Scientist: The target is an ArsR/SmtB family metalloregulatory transcription factor, with this sequence: MNDDIIKETGTETEGTDIAGTEDAAKIKEVTDTLPDEDTLDELEELFKIFGDSTRIKILYALHIKEMCVMDISLALGMSQSAISHQLRVLRQTRLIRSRRDGKNIYYSLADEHVHTIISMGLEHIEE

The starting design is a 92-residue minibinder: SSERVERFVERLEEYAEELRREGNVFAAAFGFAYVVVRFGENAEVREFLYRLLRRLERFADEAEDEEERRFLEGMAEGMAEKLREYERRARS

Structure prediction before any mutation:
């Protein structure tokens, strides 16, 4: 019975420049598709991030369009200071990204995965 | 590796139950959905991700607030559709 055929392919995490070479190939292949210990720790922190209604509201707003702090502050009726704090957390967990345009910093959802889960939430709320 | 994926899913289920007890089942729902869209294309991982789907459906069945129940059911349905989509891609 080969139900447990283990592919000893490498695991690749974000940051493939980590200097562990002995099992790099195995780590690289597994990381493309399988979680590792660092991914588990990051996901546990990510679950906690989703537990704040303000952060979820920010993600919903950014799903619609790219915004600076002032735009988000006006959309949610909260101070720019409070919004800036939440944006820092969301960026550290890689749920959003930013770009600078002159004096303003604009924020957007980090990638297609984040757009997809927010879309799921919006779709079923509006039903 | 199968054992690693199973432990990964078990840890996520434990975390989600803790969040539910704290009154924050929405966090669990978004977390599960993220894991499905991030890892669901891998057939070995996908096999275990159906456990997360069933867990969320159970949370929905246990919900006392109708709005919460509808949201959880909707998220579970979205996760199920993504998993079916990944299976269709794997067969093509």

How does it sit?

Colleague: Binder helices 1 and 2 cover a hydrophobic stretch of the target that includes L40, L43, F47 and F50. Helix 2 also reaches target I117 and I118, and helix 4 lies near target M120 and H124. Every effect rests on how a prediction model rates the interface, so structures and outcomes alike are computed rather than measured.

Scientist: What do binder mutations F30N and M75N do?

Colleague: Predicted binding is far weaker. F30, on helix 2, rests against target F50, I56, Y60 and I118, while asparagine reaches only F50. On helix 4, N75 largely gives up methionine's contact with target M120. Small polar groups probably cover these hydrophobic surfaces poorly.

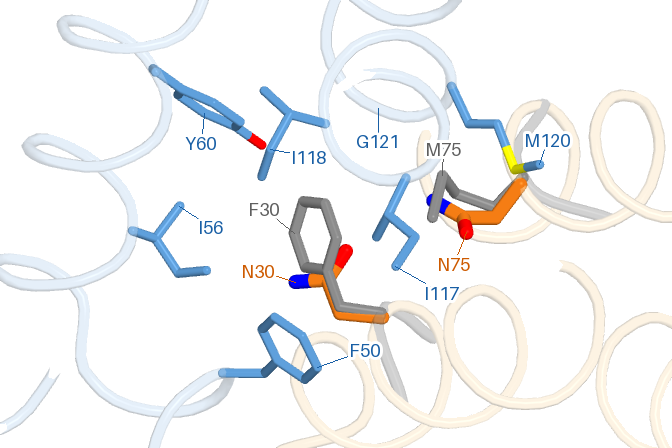
F30N and M75N near target F50, I56, Y60, I118 and M120, with old side chains gray, new ones orange and target residues blue. Each close-up shows one of several predicted models, with close polar atoms joined by dashes; only those that persist from model to model count as bonds in the text.

Scientist: And F30H with F39Y?

Colleague: This design underperforms the start in silico. Histidine keeps target F50 and I56 and hydrogen bonds to Y60, but loses I118. At binder position 39, on helix 2, tyrosine only grazes target P35 and T39, which phenylalanine lies against. Either loss could matter.

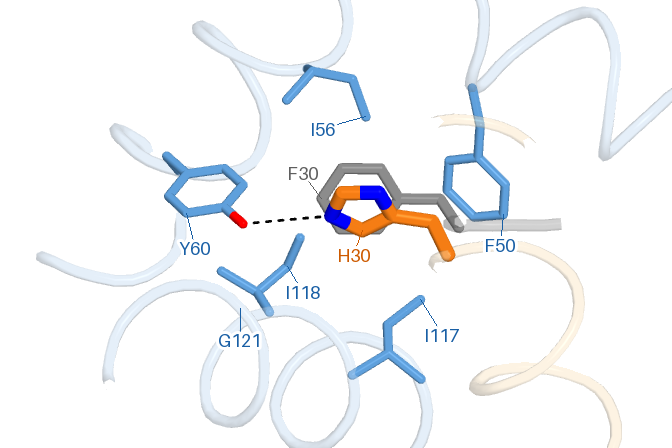
F30H beside target F50, I56, Y60 and I118.

Scientist: What about N42H and K82D?

Colleague: The predicted effect is strongly negative. Binder loop residue 42 trades a hydrogen bond to the backbone of target T33 for contact with D32. On helix 4, K82 lies along target T116 and M120, which aspartate mostly leaves. It also brings negative charge toward an acidic target, a possible further cost.

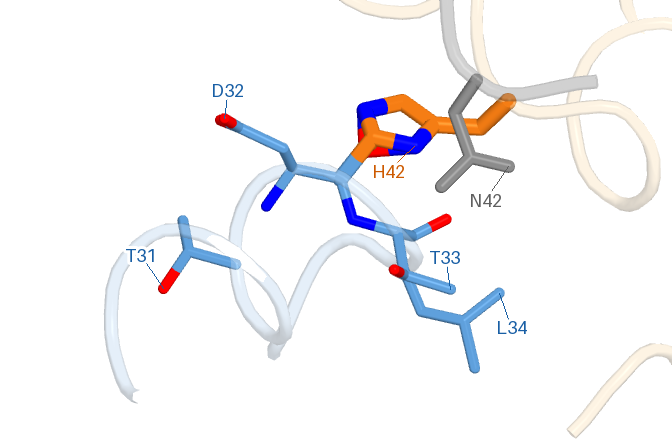
N42H beside target D32, T33 and L34.

Scientist: How do V37E and R38K fare on helix 2?

Colleague: Predicted binding is weaker. Glutamate keeps valine's contacts with target H113, T116 and I117 and adds hydrogen bonds to H113, while binder position 38 loses a faint touch there. The new bonds may not repay placing a charge against a partly hydrophobic patch.

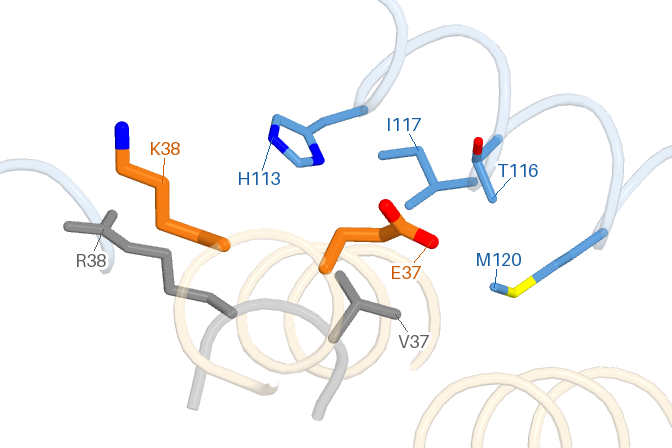
V37E and R38K near target H113, T116 and I117.

Scientist: What happens with F39Y and K82Q?

Colleague: The design outperforms the start in silico and becomes the current lead, so both mutations carry forward. Binder position 39 shifts from target P35 and T39 to L34 and P35, and binder R4 also meets L34. Q82 only brushes target T116 and M120, and a few contacts elsewhere disappear. Better coverage of the L34 loop may help, but neither mutation is isolated.

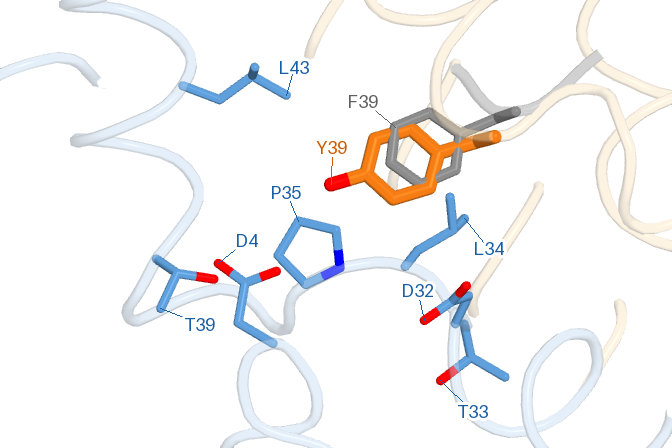
F39Y beside target L34, P35 and T39.

Scientist: On that background, what do R4N and Y15H do in helix 1?

Colleague: The predicted effect is neutral. Asparagine gives up arginine's contact with target L34 and its hydrogen bond to the P35 backbone. Histidine, like tyrosine, rests on target E44 and F47 and bonds to the E44 backbone, so another polar ring seems able to fill this role.

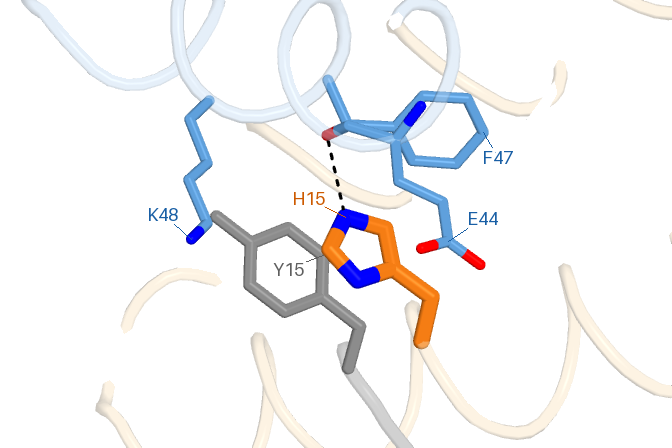
Y15H beside target E44, F47 and K48.

Scientist: And F32Y with M79Y?

Colleague: Predicted binding is essentially unchanged. Either ring at position 32, on helix 2, sits against target F47, and either residue at 79, on helix 4, only skims target M120.

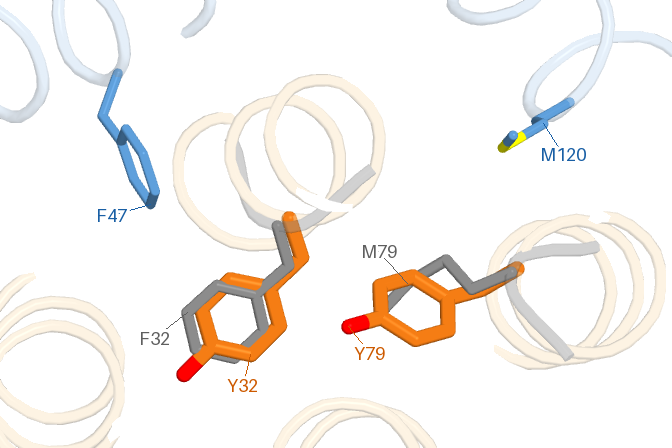
F32Y and M79Y with target F47 and M120.

Scientist: What about L12F and Y15I, both on helix 1?

Colleague: The pair underperforms the current lead in silico. F12 adds target L40 to leucine's L43 and F47, but binder R11 loses L40 and binder V35 loses L43, so the larger ring may displace its neighbors. I15 still touches target E44 and F47 but cannot make tyrosine's hydrogen bond.

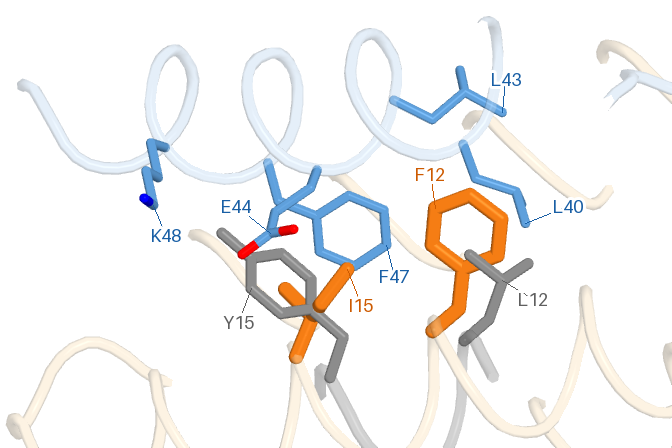
L12F and Y15I against target L40, L43, E44 and F47.

Scientist: How does V37I with F71L turn out?

Colleague: Predicted binding is much weaker. Isoleucine keeps valine's contacts and adds target M120. On helix 4, F71 covers target H124 and I125, whereas leucine reaches only I125. Binder R4 also leaves target L34. Losing the broad ring may matter, though the size of the drop is hard to explain from these contacts.

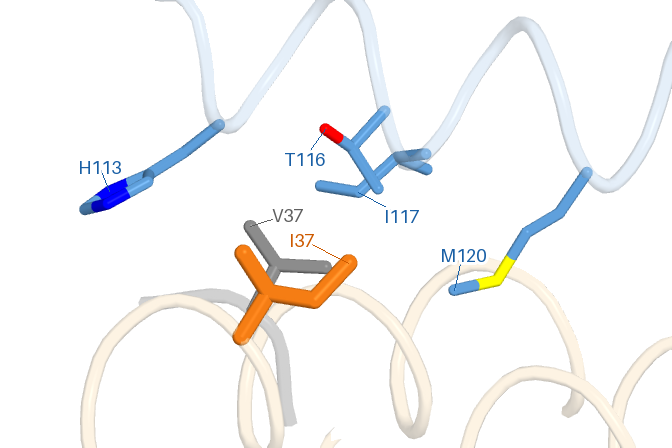
V37I beside target H113, T116, I117 and M120.

Scientist: And N42L with V45I?

Colleague: The design performs level with the current lead in silico. Leucine settles onto target T33, which asparagine only brushes in the lead. On helix 3, I45 adds target V30 to valine's contact with L34. Extra hydrophobic contact at this edge appears to bring little.

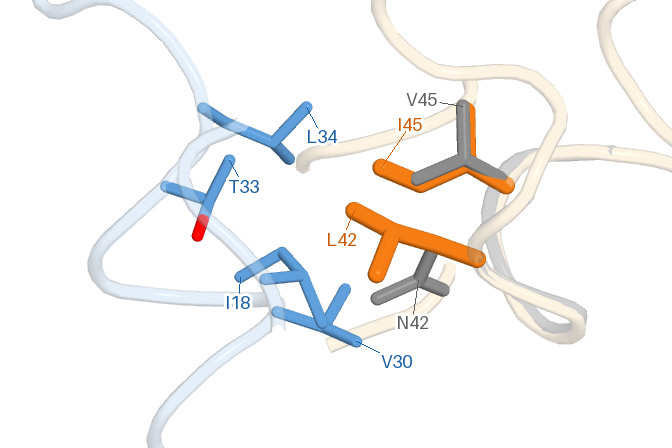
N42L and V45I near target V30, T33 and L34, with the old binder laid onto the new pose.

Scientist: What do F8M and R38P do?

Colleague: The predicted effect is strongly negative, and the binder shifts on the target. F8, on helix 1, spans target L34, P35, L40 and L43, while methionine keeps only P35 and L40. Position 38 hardly meets target H113 either way, but proline lacks a backbone NH and may distort helix 2. Both could contribute.

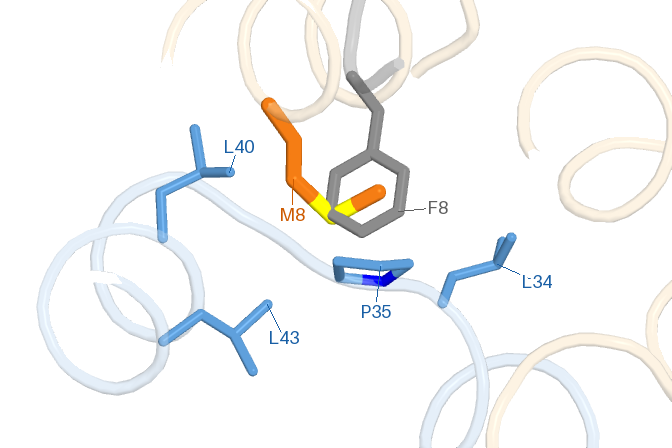
F8M beside target L34, P35, L40 and L43.

Scientist: What about R4K and R11K on helix 1?

Colleague: Predicted binding is weaker, although the charges are preserved. K4 loses target L34 and the bond to the P35 backbone. K11 stays on target L40 but lacks arginine's salt bridges to D41 and E44. Lysine is shorter and offers fewer hydrogen bonds, yet R4N loses similar contacts without a net penalty, so the cause is uncertain.

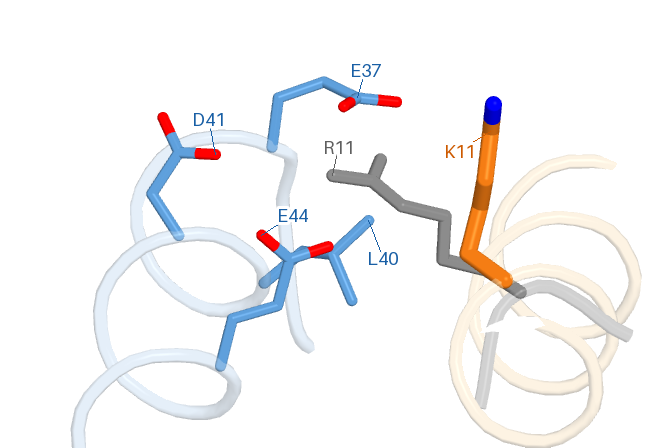
R11K near target E37, L40, D41 and E44.

Scientist: And F26Q with E77R?

Colleague: This design outperforms the current lead by a wide margin in silico and replaces it, keeping both mutations. Neither old residue has a steady target contact. Q26, on helix 2, now hydrogen bonds to the backbone of target F50. R77, on helix 4, comes loosely near target E123 and H124, where positive charge plausibly suits better than negative. Binder F30 also gains target I118, binder M75 gains G121, and binder R70 bonds to the H124 backbone. The credit belongs to the pair.

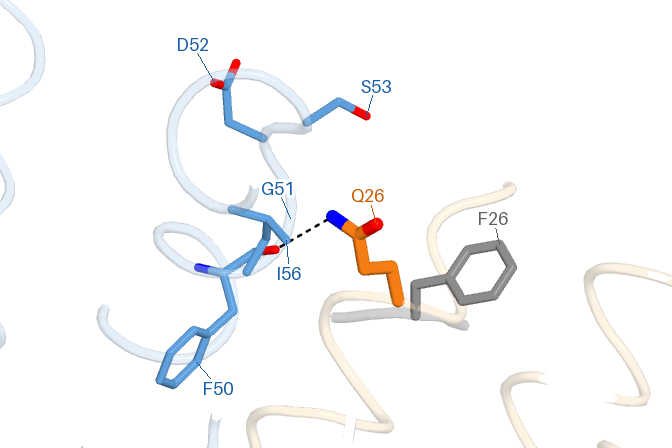
F26Q beside target F50, G51 and I56.

Scientist: From there, what do Q26H and V37I do?

Colleague: The predicted effect is negative. Histidine loses the bond to the target F50 backbone, and binder Y34 also leaves F50. I37 again adds target M120. The missing bond is a reasonable suspect, but both designs containing V37I fall back, so its bulk may also cost something.

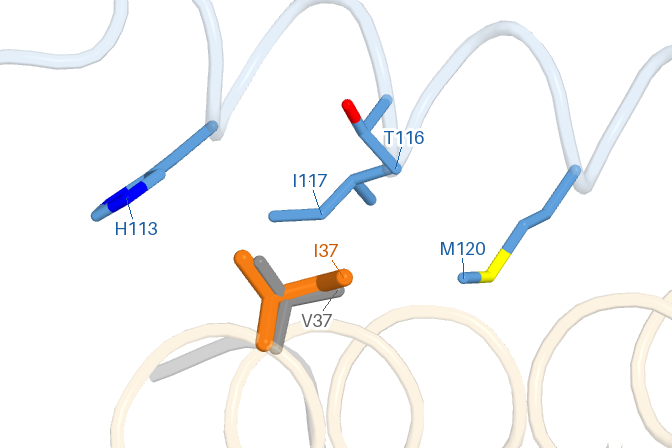
V37I with target H113, T116, I117 and M120.

Scientist: How about A28V and Y39F on helix 2?

Colleague: Predicted binding holds steady. Position 28 stays at the fringe of target F47, and F39 keeps target P35 and adds L43. Binder R4 and R70 lose their bonds to the target backbone. The tyrosine hydroxyl looks dispensable here.

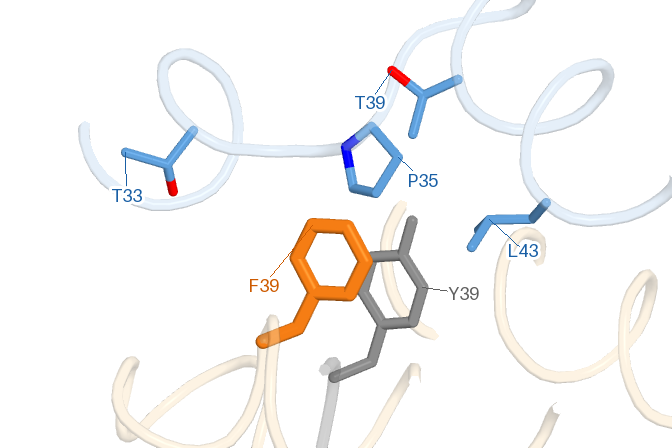
Y39F near target P35, T39 and L43.

Scientist: And G31V with V35P, in the same helix?

Colleague: The design underperforms badly in silico. V31 reaches target F47, which glycine scarcely meets, but proline loses V35's hold on target L43 and F47. Binder F30 also loses target Y60 and I118. Added bulk and a proline inside the helix could each upset how it lies.

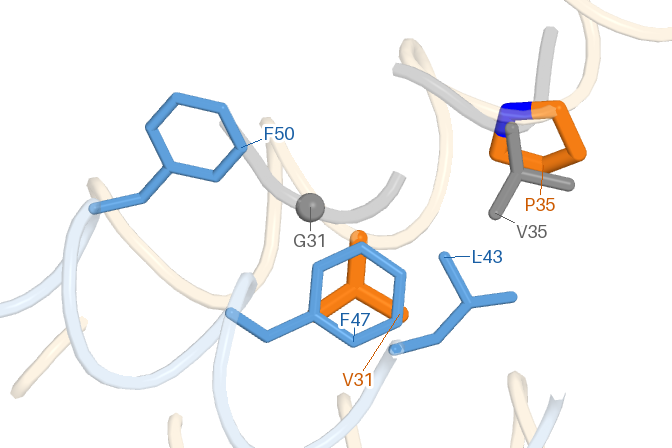
G31V and V35P facing target L43, F47 and F50.

Scientist: What happens with F30M and Y34Q?

Colleague: Predicted binding is far weaker. Of F30's target partners, F50, I56, Y60, I118 and G121, methionine keeps only F50. Q34, a helical turn away, retains target L46, F50 and I117 but loses tyrosine's contact with L43. Flexible chains apparently fill this surface less well than the two rings.

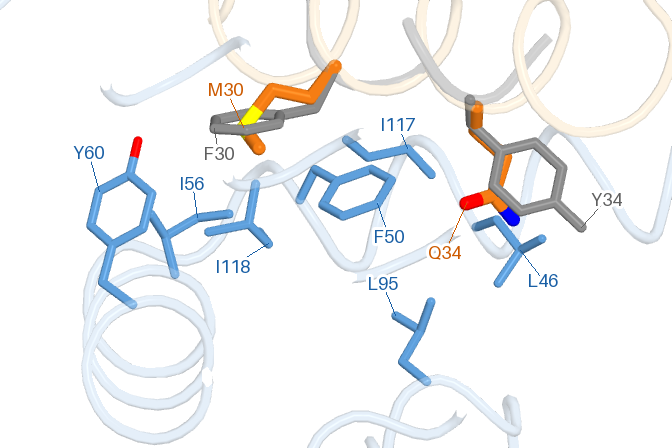
F30M and Y34Q among target L46, F50, I56, Y60, I117 and I118.

Scientist: What about R11Q and R77K?

Colleague: The predicted effect is negligible. Glutamine stays on target L40 but forfeits R11's salt bridges to E37, D41 and E44. K77 remains positive and loosely near target E123. Those bridges seem unnecessary here, which makes them a doubtful explanation for the R4K and R11K result.

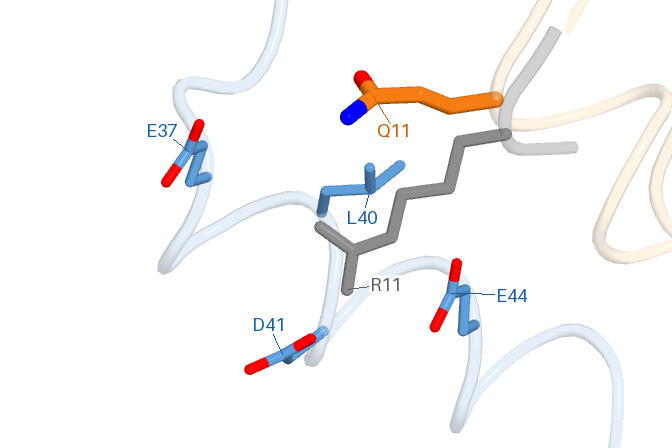
R11Q beside target E37, L40, D41 and E44.

Scientist: And F30T with R38K?

Colleague: It underperforms the current lead in silico. Threonine keeps only target F50 from phenylalanine's broad set of contacts, while K38 gains just a faint touch on target H113. The missing ring is the likelier cause.

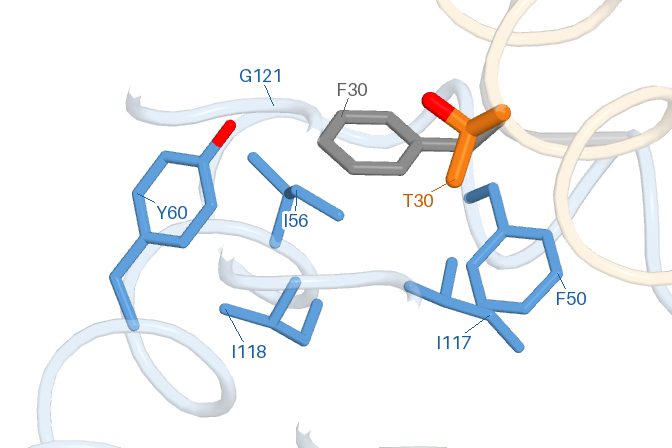
F30T near target F50, I56, Y60 and I118.

Scientist: Which design is best overall?

Colleague: The one carrying F26Q, F39Y, E77R and K82Q. It far outperforms the start in silico, and its interface is predicted with confidence: SSERVERFVERLEEYAEELRREGNVQAAAFGFAYVVVRYGENAEVREFLYRLLRRLERFADEAEDEEERRFLEGMARGMAEQLREYERRARS

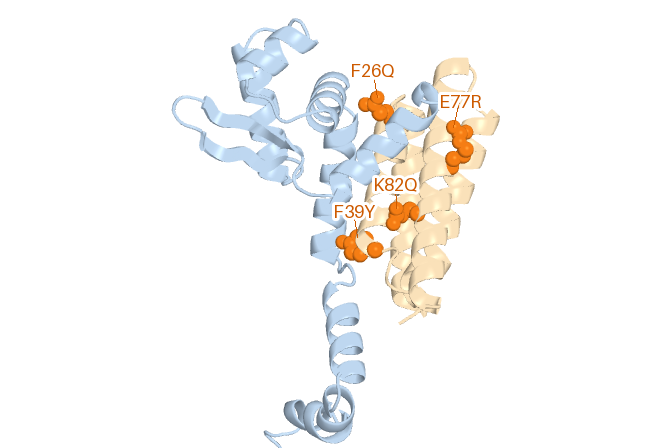
The final complex, with the target pale blue, the binder pale orange and side chains that differ from the start as orange spheres.

Scientist: So what does this target want from a binder?

Colleague: The predictions favor a hydrophobic face on an intact helix 2. Binder F30 has the most support, bridging target F50, I56, Y60 and I118; every design replacing it falls back, though always alongside another mutation. Binder F8, L12, Y34 and V35 cover the surface around target L43, an aromatic at 32 meets target F47, and a compact valine at 37 suits target I117. On helix 4, F71 and M75 supply broad nonpolar contact near target M120 to H124.

At the binder's rim, the predictions favor glutamine at 26 bonding to the target backbone, together with a positive residue at 77. They accept a polar ring at 15, either phenylalanine or tyrosine at 39, and glutamine at 82. They disfavor designs with prolines in helix 2, smaller or more polar replacements for the central aromatics, or acidic residues at 37 or 82. Extra contacts or salt bridges alone are a poor guide to stronger predicted binding.